The target is a DUF7041 domain-containing protein from an arthropod. Its binding site is a mostly helical surface, bordered by loops, where polar and hydrophobic side chains lie side by side.

Target sequence: MKEPSDSSDGKAVSHFEVSRIAVKVPPFWRENPAIWFLQLESQFITNGIVQDSTKYHTVVASVETEILSQVSDIITSPPNNDMYKTLKKRLINIFSDSEERRLKKLLQDA

The starting binder is a 113-residue nanobody: EVQLVESGGGVVQPGGSLRLSCVASRIIISGLIVAWYRQTPGNQRDWLATIYKNGKTYYADSVKGRFTVSRDNAKNTVYLQMNSLRPEDTALYYCRDQYRGYWGQGTLVTVSS

A model of the two together, with the target as the first chain:
């Protein structure tokens, strides 16, 4: 199976330069995190990403530090299994609930 | 402000080895969760390996057995030892502080015959 390496076969790498890195996963969508995860999961499929820990570390790299601070318990000590599923569920709950919680807090002061 | 700086990239032949360094400044590396990523042209950044504060390590399936992440607290450095390199490992390699989310400029690894 030596044939599949044709694309880099013998070329000295003057490569067209690894360009400045500007490629980003789309910014986390606070208002609709569930759809953001659907978009991200479509990218996982397109890129052949299936490993739970790979999906987890991709999310961790893609979200802002403010968001990471709200899940710091997971980030600092992830579960042994289902790291991605756990983080996904927590982020969806936090940001889907934030509007509802804001409204509930306003009512609690009544 | 935490700063992580990658180094050690270069040109290497298939089957060769490189060791990348990720040096921390203004913070002690053992207090960080450090992850390695790489990016090839036209693709997203791929996670490779992470070392946690307690020394626990995780590896992407694509690099298990070939890449090893380690930490040297005396030098305030995390390393990525890359063995059995292949042309598809050609990429810009980054280390990242997982919690604070900082990225460096990256260090280029080119694997070509």
């Amino acid at each position: 199976m030596k044939e599949p390496s044709d694309s880099s076969d013998g070329k000295a790498v003057s490569h067209f330069e690894v360009s400045r890195i500007a490629v980003k996963v789309p910014p986390f969508w606070r208002e609709n995190p569930a759809i953001w995860f659907l978009q991200l999961e479509s990218q996982f499929i397109t890129n052949g990403i299936v490993q739970d820990s790979t999906k987890y570390h991709t999310v961790v790299a893609s979200v802002e530090t403010e968001i990471l601070s709200q899940v710091s318990d997971i980030i600092t000590s992830p579960p042994n299994n289902d790291m991605y599923k756990t983080l996904k569920k927590r982020l969806i709950n936090i940001f889907s609930d934030s509007e509802e919680r804001r409204l509930k807090k306003l009512l609690q002061d009544a | 402000e935490v700063q992580l700086v990658e180094s050690g990239g270069g040109v290497v032949q298939p089957g060769g080895s490189l060791r990348l360094s990720c040096v921390a400044s203004r913070i002690i590396i053992s207090g960080l969760i450090v992850a390695w990523y790489r990016q090839t042209p036209g693709n997203q950044r791929d996670w490779l390996a992470t070392i946690y504060k307690n020394g626990k390590t995780y590896y992407a399936d694509s690099v298990k057995g070939r890449f090893t992440v380690s930490r040297d607290n005396a030098k305030n450095t995390v390393y990525l030892q890359m063995n059995s390199l292949r042309p598809e490992d050609t990429a810009l390699y980054y280390c990242r502080d997982q919690y604070r989310g900082y990225w460096g400029q990256g260090t280029l690894v080119t694997v070509s015959s």

Numbering is sequential along each chain and follows no antibody scheme. The binder's CDR2 loop faces target His57, Pro78 and Met83, while CDR3 reaches from target Val60 to Ile75. CDR1 and the framework add further contacts. All structures and outcomes here are computed predictions, untested by experiment. Each step is compared with the reference, meaning the best design so far.

## Step 1: T50L/K56Y

Binder Thr50 rests against target His57 and hydrogen-bonds to it, while binder Lys56 hydrogen-bonds to target Asn80. There is reason to expect that T50L/K56Y makes binding much weaker. The variant has no reliable pose on the target. Leucine lacks threonine's hydroxyl and may crowd the histidine, though either replacement could be responsible. The starting design remains the reference.

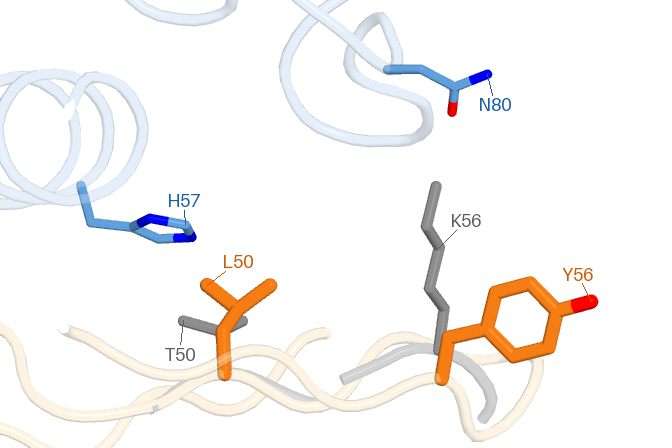
T50L/K56Y overlaid on the reference pose, with old side chains gray, new ones orange, and target His57 and Asn80 blue. Only one of the repeated predictions is pictured each time, with dashes for its possible hydrogen bonds; the text counts only contacts that most of the models share.

## Step 2: Y58S/Y99F

Binder Tyr58 lies against target His57 and Met83, and binder Tyr99 against target Ser69 and Ser72. The predicted affinity of the Y58S/Y99F variant comes out behind the reference, so the pair is dropped. Phe99 meets target Ser72 and Ile75, but Ser58 holds no stable contact, the binder shifts, and its Thr50 stops packing against target His57. Serine is probably too small to stand in for the ring.

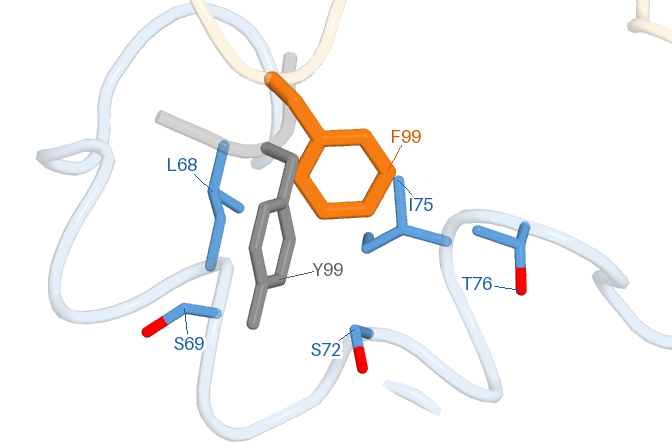
Y99F near target Ser69, Ser72 and Ile75.

## Step 3: Y52R/R96Y

Binder Tyr52 hydrogen-bonds to target His57 and leans on Pro78. Binder Arg96 hydrogen-bonds to the backbone of target Val60 and touches Ala61. Introduced into the reference, Y52R/R96Y produces a large predicted loss in binding and is discarded. No dependable complex emerges. Tyrosine may be unable to reproduce arginine's backbone bond, but the two replacements cannot be judged separately.

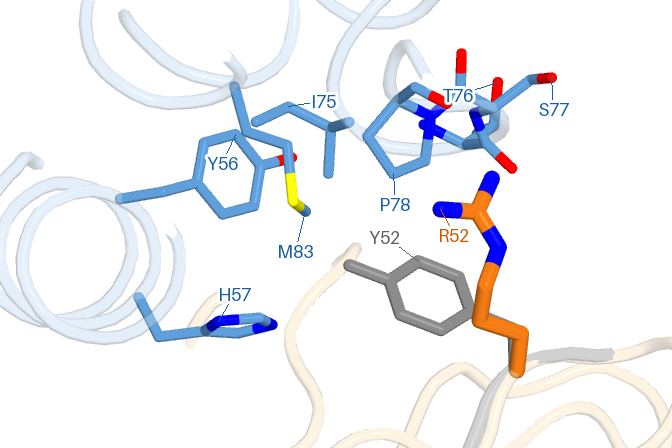
Y52R overlaid on the reference pose near target His57 and Pro78.

## Step 4: Y52S/Q98I

This step shortens binder Tyr52, beside target His57 and Pro78, and replaces binder Gln98, which touches target Val60 and Ile75 and hydrogen-bonds to the latter's backbone. With Y52S/Q98I included, the binder is expected to fall far below the reference, which stands. Its placement becomes uncertain. Serine offers little packing surface and isoleucine's side chain cannot hydrogen-bond, so both loops may lose their hold.

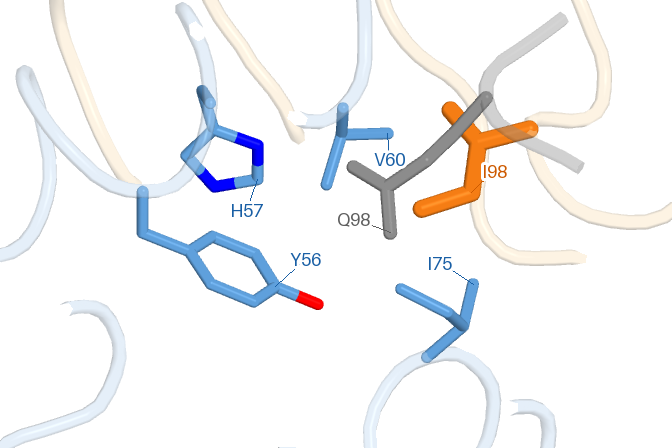
Q98I near target Val60 and Ile75.

## Step 5: Y52L/R96I

Aliphatic side chains replace binder Tyr52, which contacts target His57 and Pro78, and binder Arg96, which contacts target Val60 and Ala61. Y52L/R96I can be expected to make binding much weaker, and the pair is set aside. There is no trustworthy pose to inspect. Losing arginine's bond to the target backbone is a plausible cause, and the result says little about leucine alone.

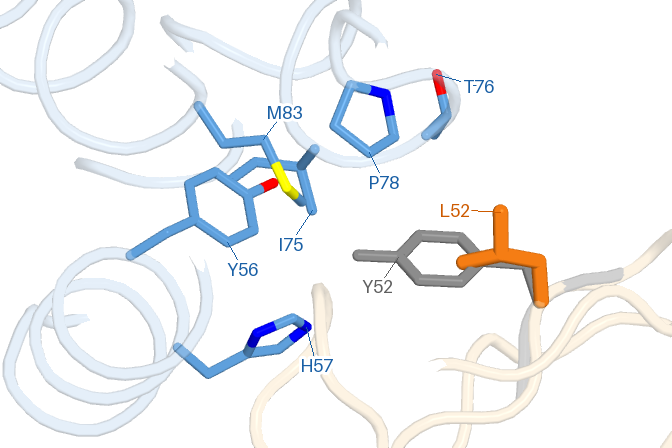
Y52L overlaid on the reference pose near target His57 and Pro78.

## Step 6: K53R/Y99L

Binder Lys53 has no stable target contact, while binder Tyr99 lies against target Ser69 and Ser72. The computed affinity of the K53R/Y99L variant, set against the reference, comes out ahead. Arg53 only grazes target Thr76, and Leu99 settles against target Ser72 and Ile75. A hydrophobic match between leucine and isoleucine may explain the gain, although Arg53 could contribute. Both replacements enter the reference.

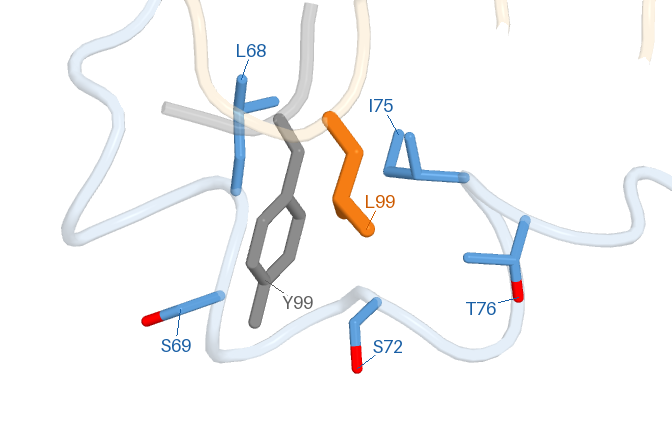
Y99L near target Ser69, Ser72 and Ile75.

## Step 7: Y52E/G101N

Binder Tyr52 still contacts target His57 and Pro78, and binder Gly101 just brushes target Thr65. Added to the reference, Y52E/G101N produces a large loss in modelled binding and is not kept. The pose is unresolved. Glutamate may pay a cost for burying its charge, or CDR3 may need glycine's backbone freedom.

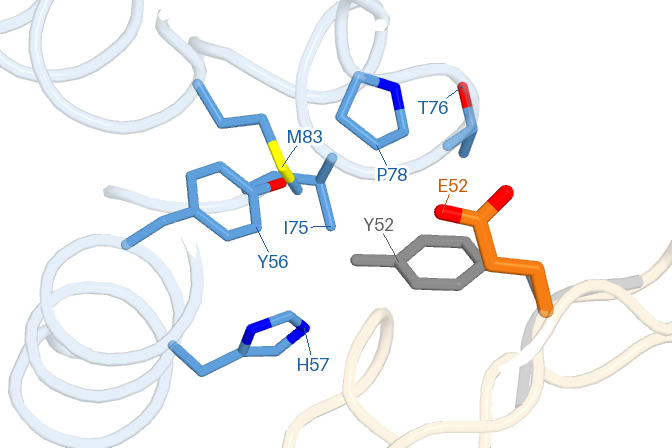
Y52E overlaid on the reference pose near target His57 and Pro78.

## Step 8: Y52W/G101R

Larger side chains now replace binder Tyr52, against target His57 and Pro78, and binder Gly101, at the edge of target Thr65. As long as it carries Y52W/G101R, the binder is predicted to underperform the reference by a wide margin. It cannot be placed reliably, perhaps because of crowding at one or both positions. The reference is unchanged.

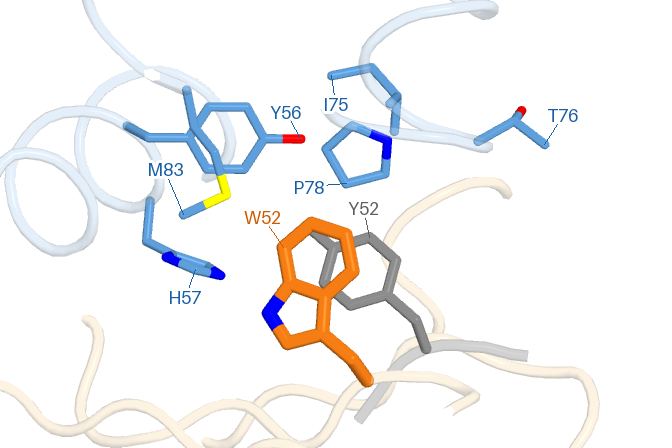
Y52W near target His57, Pro78 and Met83.

## Step 9: Y52P/K56A

Binder Tyr52 touches target His57 and Pro78, whereas binder Lys56 has no lasting contact in this reference. There is reason to expect much weaker binding from Y52P/K56A, so neither is retained. No convincing pose is found. Proline restricts the backbone and removes its amide hydrogen, which could distort CDR2.

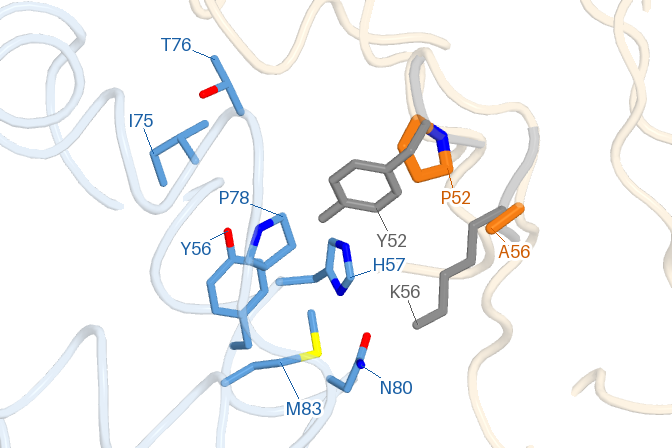
Y52P/K56A overlaid on the reference pose near target His57, Pro78 and Asn80.

## Step 10: T50Y/R53M

Binder Thr50 packs against target His57 and hydrogen-bonds to it, while binder Arg53 skims target Thr76. The predicted affinity of T50Y/R53M comes out far behind, and the reference stays. The bound arrangement is unclear. Both larger residues tried at position 50 accompany large losses, suggesting limited room there, though neither is tested alone.

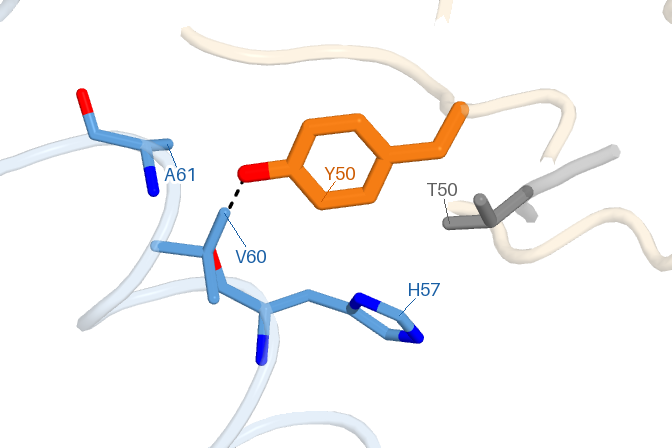
T50Y near target His57, Val60 and Ala61.

## Step 11: I28D/Y58N

Binder Ile28, in CDR1, has no consistent target contact. Binder Tyr58 spans target Ser53, His57 and Met83 in this reference. Introducing I28D/Y58N produces a large predicted loss in binding, and the pair is dropped. New contacts cannot be assigned with confidence. Asparagine probably cannot cover the surface that the ring does, though the new CDR1 charge may also matter.

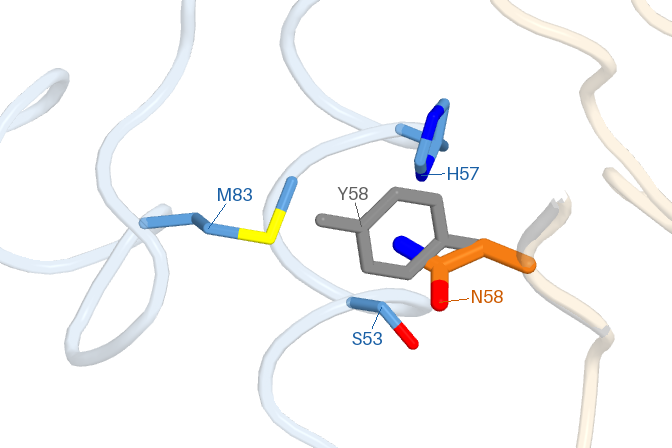
Y58N overlaid on the reference pose near target Ser53, His57 and Met83.

## Step 12: Y52Q/Q98Y

Binder Tyr52, next to target His57 and Pro78, trades residue types with binder Gln98, which rests on target Val60 and Ile75. With Y52Q/Q98Y, the binder is expected to trail far behind the reference, which is retained. No clear pose results. Glutamine may pack poorly against the proline, or a ring may be too bulky at position 98.

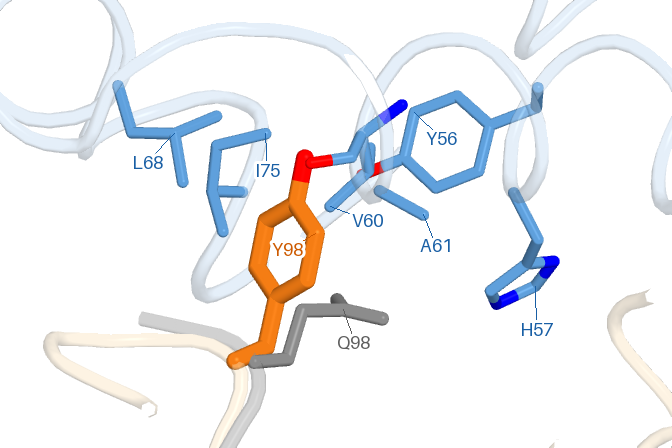
Q98Y overlaid on the reference pose near target Val60 and Ile75.

## Step 13: V34I/Y58N

Binder Val34 makes no stable target contact, while binder Tyr58 covers target Ser53, His57 and Met83. V34I/Y58N is expected to make binding much weaker and is not adopted. The pose is again unreliable. Every variant lacking Tyr58 has fared worse, which points to its aromatic packing as a likely support of the interface.

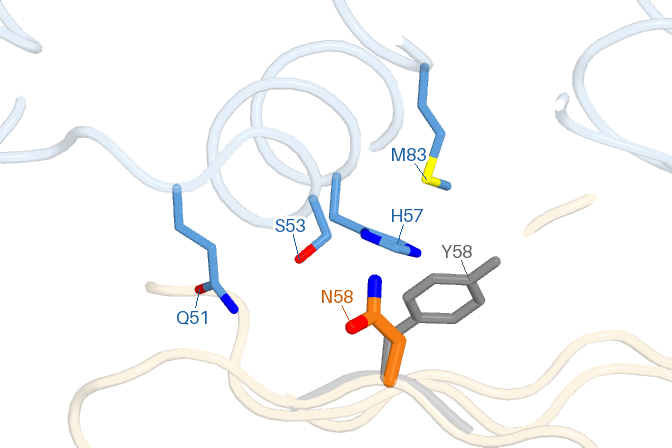
Y58N overlaid on the reference pose near target Gln51, Ser53, His57 and Met83.

## Step 14: V34I/R53N

Binder Val34 has no regular partner on the target, and binder Arg53 only grazes target Thr76. Set against the reference, the modelled affinity of V34I/R53N comes out ahead, and this variant becomes the reference.

Neither new side chain holds a target contact. Elsewhere, the backbone of binder Gly42 gains a hydrogen bond to target Lys24, binder Arg96 regains packing against target Ala61, and binder Tyr52 loses its bond to target His57. The benefit may be indirect, through the way the loops sit. Since V34I is tolerated here, Y58N is the likelier cause of the previous loss.

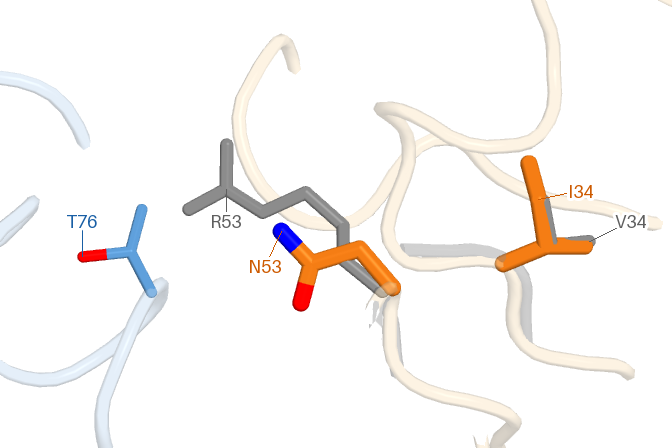
V34I/R53N shown with target Thr76.

## Step 15: Y59T/Q98E

Binder Tyr59 hydrogen-bonds through its backbone to target Gln51, and binder Gln98 now rests on target Val60. Introduced into the reference, Y59T/Q98E produces a large loss in computed binding and is discarded. Thr59 keeps the backbone bond, but Glu98 only brushes target His57, Val60, Leu68 and Ile75, and binder Gln44 loses its packing against target Lys24. A negative charge probably suits the largely hydrophobic patch around Val60 poorly, although removing the Tyr59 ring may also cost something.

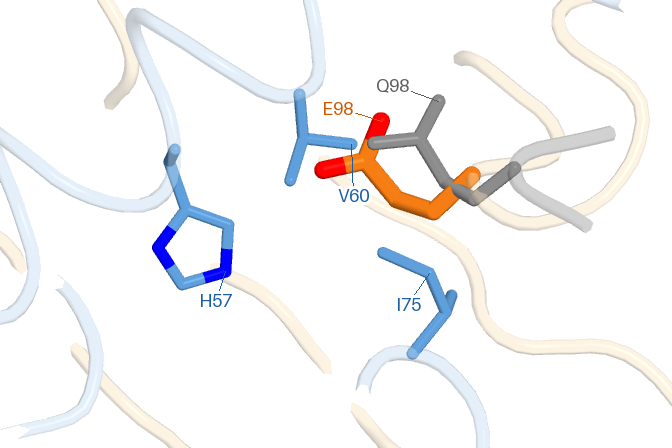
Q98E near target His57, Val60 and Ile75.

## Step 16: L99I/R100T

Binder Leu99 lies against target Ser72, Ile75 and Thr76, while binder Arg100 lightly touches target Thr65 and Leu68. With L99I/R100T included, the binder is predicted to underperform the reference greatly, so neither is kept. Ile99 retains only Thr76, and Thr100 grazes Thr65. Binder Ile33 loses contact with target Ile75, though binder Tyr52 recovers its bond to target His57. Isoleucine branches closer to the backbone than leucine and may fit this surface less well, but Thr100 could share the blame.

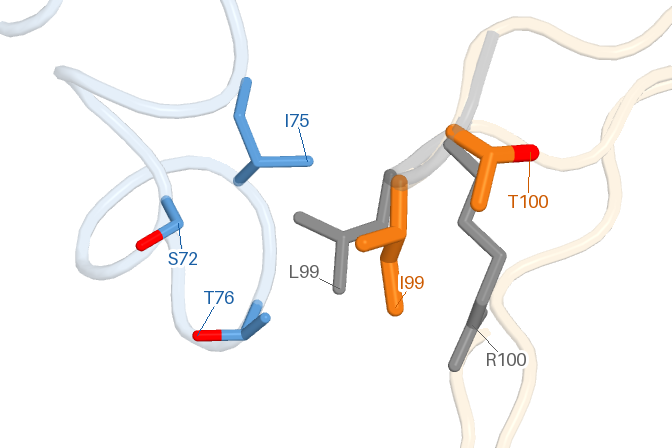
L99I/R100T shown with target Ser72, Ile75 and Thr76.

## Step 17: G31S/Y52L

Binder Gly31 has no stable target contact. Binder Tyr52 leans on target Pro78, with no hydrogen bond to His57 in this reference. There is reason to expect that G31S/Y52L makes binding stronger, and both join the reference.

Leu52 keeps the Pro78 contact, and Ser31 finds no lasting partner. The backbone of binder Arg100 gains a hydrogen bond to target Thr65, while binder Leu99 loses its packing against target Thr76. Leucine seems sufficient to cover the proline, though the gain cannot be assigned to either replacement. The loss in step 5 may therefore reflect R96I or the different surrounding sequence.

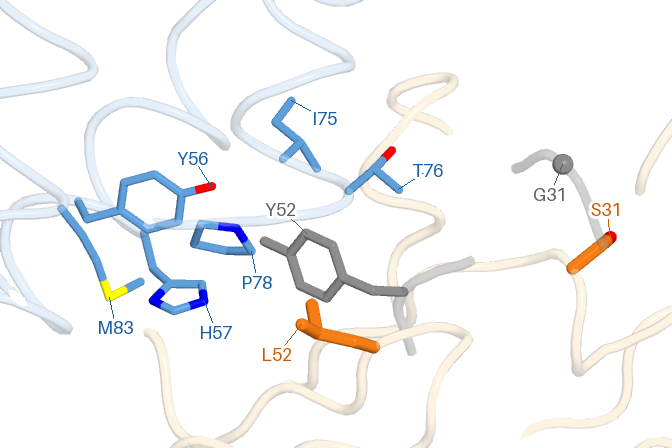
G31S/Y52L shown with target His57, Thr76 and Pro78.

## Step 18: I29V/N53R

Binder Ile29 has no consistent target contact, and binder Asn53 now skims target Thr76. The predicted affinity of I29V/N53R comes out about even with the reference, which stays in place. Val29 likewise lacks a contact, and Arg53 only brushes the same threonine. Both positions seem peripheral to the interface.

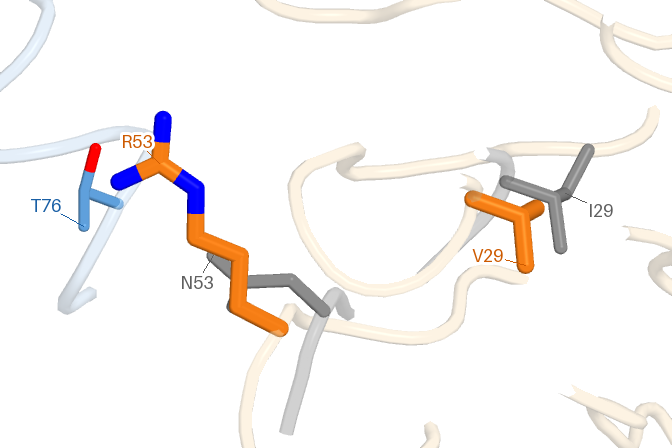
I29V/N53R shown with target Thr76.

## The resulting design

The best design overall comes from step 17. It carries G31S/V34I/Y52L/K53N/Y99L relative to the starting nanobody and is predicted to bind far better.

Final sequence: EVQLVESGGGVVQPGGSLRLSCVASRIIISSLIIAWYRQTPGNQRDWLATILNNGKTYYADSVKGRFTVSRDNAKNTVYLQMNSLRPEDTALYYCRDQLRGYWGQGTLVTVSS

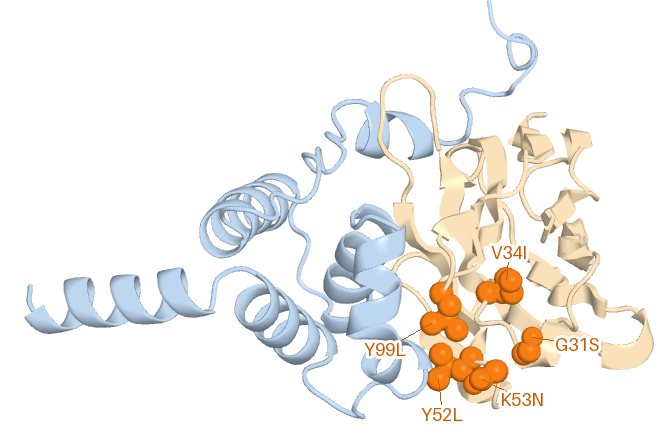
The whole final complex, with the target pale blue, the binder pale orange, and side chains that differ from the start as orange spheres.

## What this target wants from a binder

Around target His57, the predictions favor a small hydrogen-bonding threonine at binder position 50 and an aromatic tyrosine at 58, which also reaches target Met83. They favor hydrophobic packing against target Pro78 from position 52, where leucine serves without tyrosine's hydroxyl.

In CDR3, the favored set is Arg96 bonding to the backbone of target Val60, neutral Gln98 resting on that valine, and Leu99 against target Ser72 and Ile75. Binder Ile33, Tyr37, Asn43, Gln44, Trp47, Asp61 and Trp103 also form part of the modelled interface, but alternatives to them are untested. Binder position 53 accepts several polar residues.

The predictions argue against bulk at binder position 50, small polar residues at 58, removal of Arg96 or Gly101, a negative charge or bulky hydrophobic group at 98, and isoleucine at 99. Because the replacements come in pairs, each of these warnings is an inference, and a residue that fares poorly in one combination may still suit another.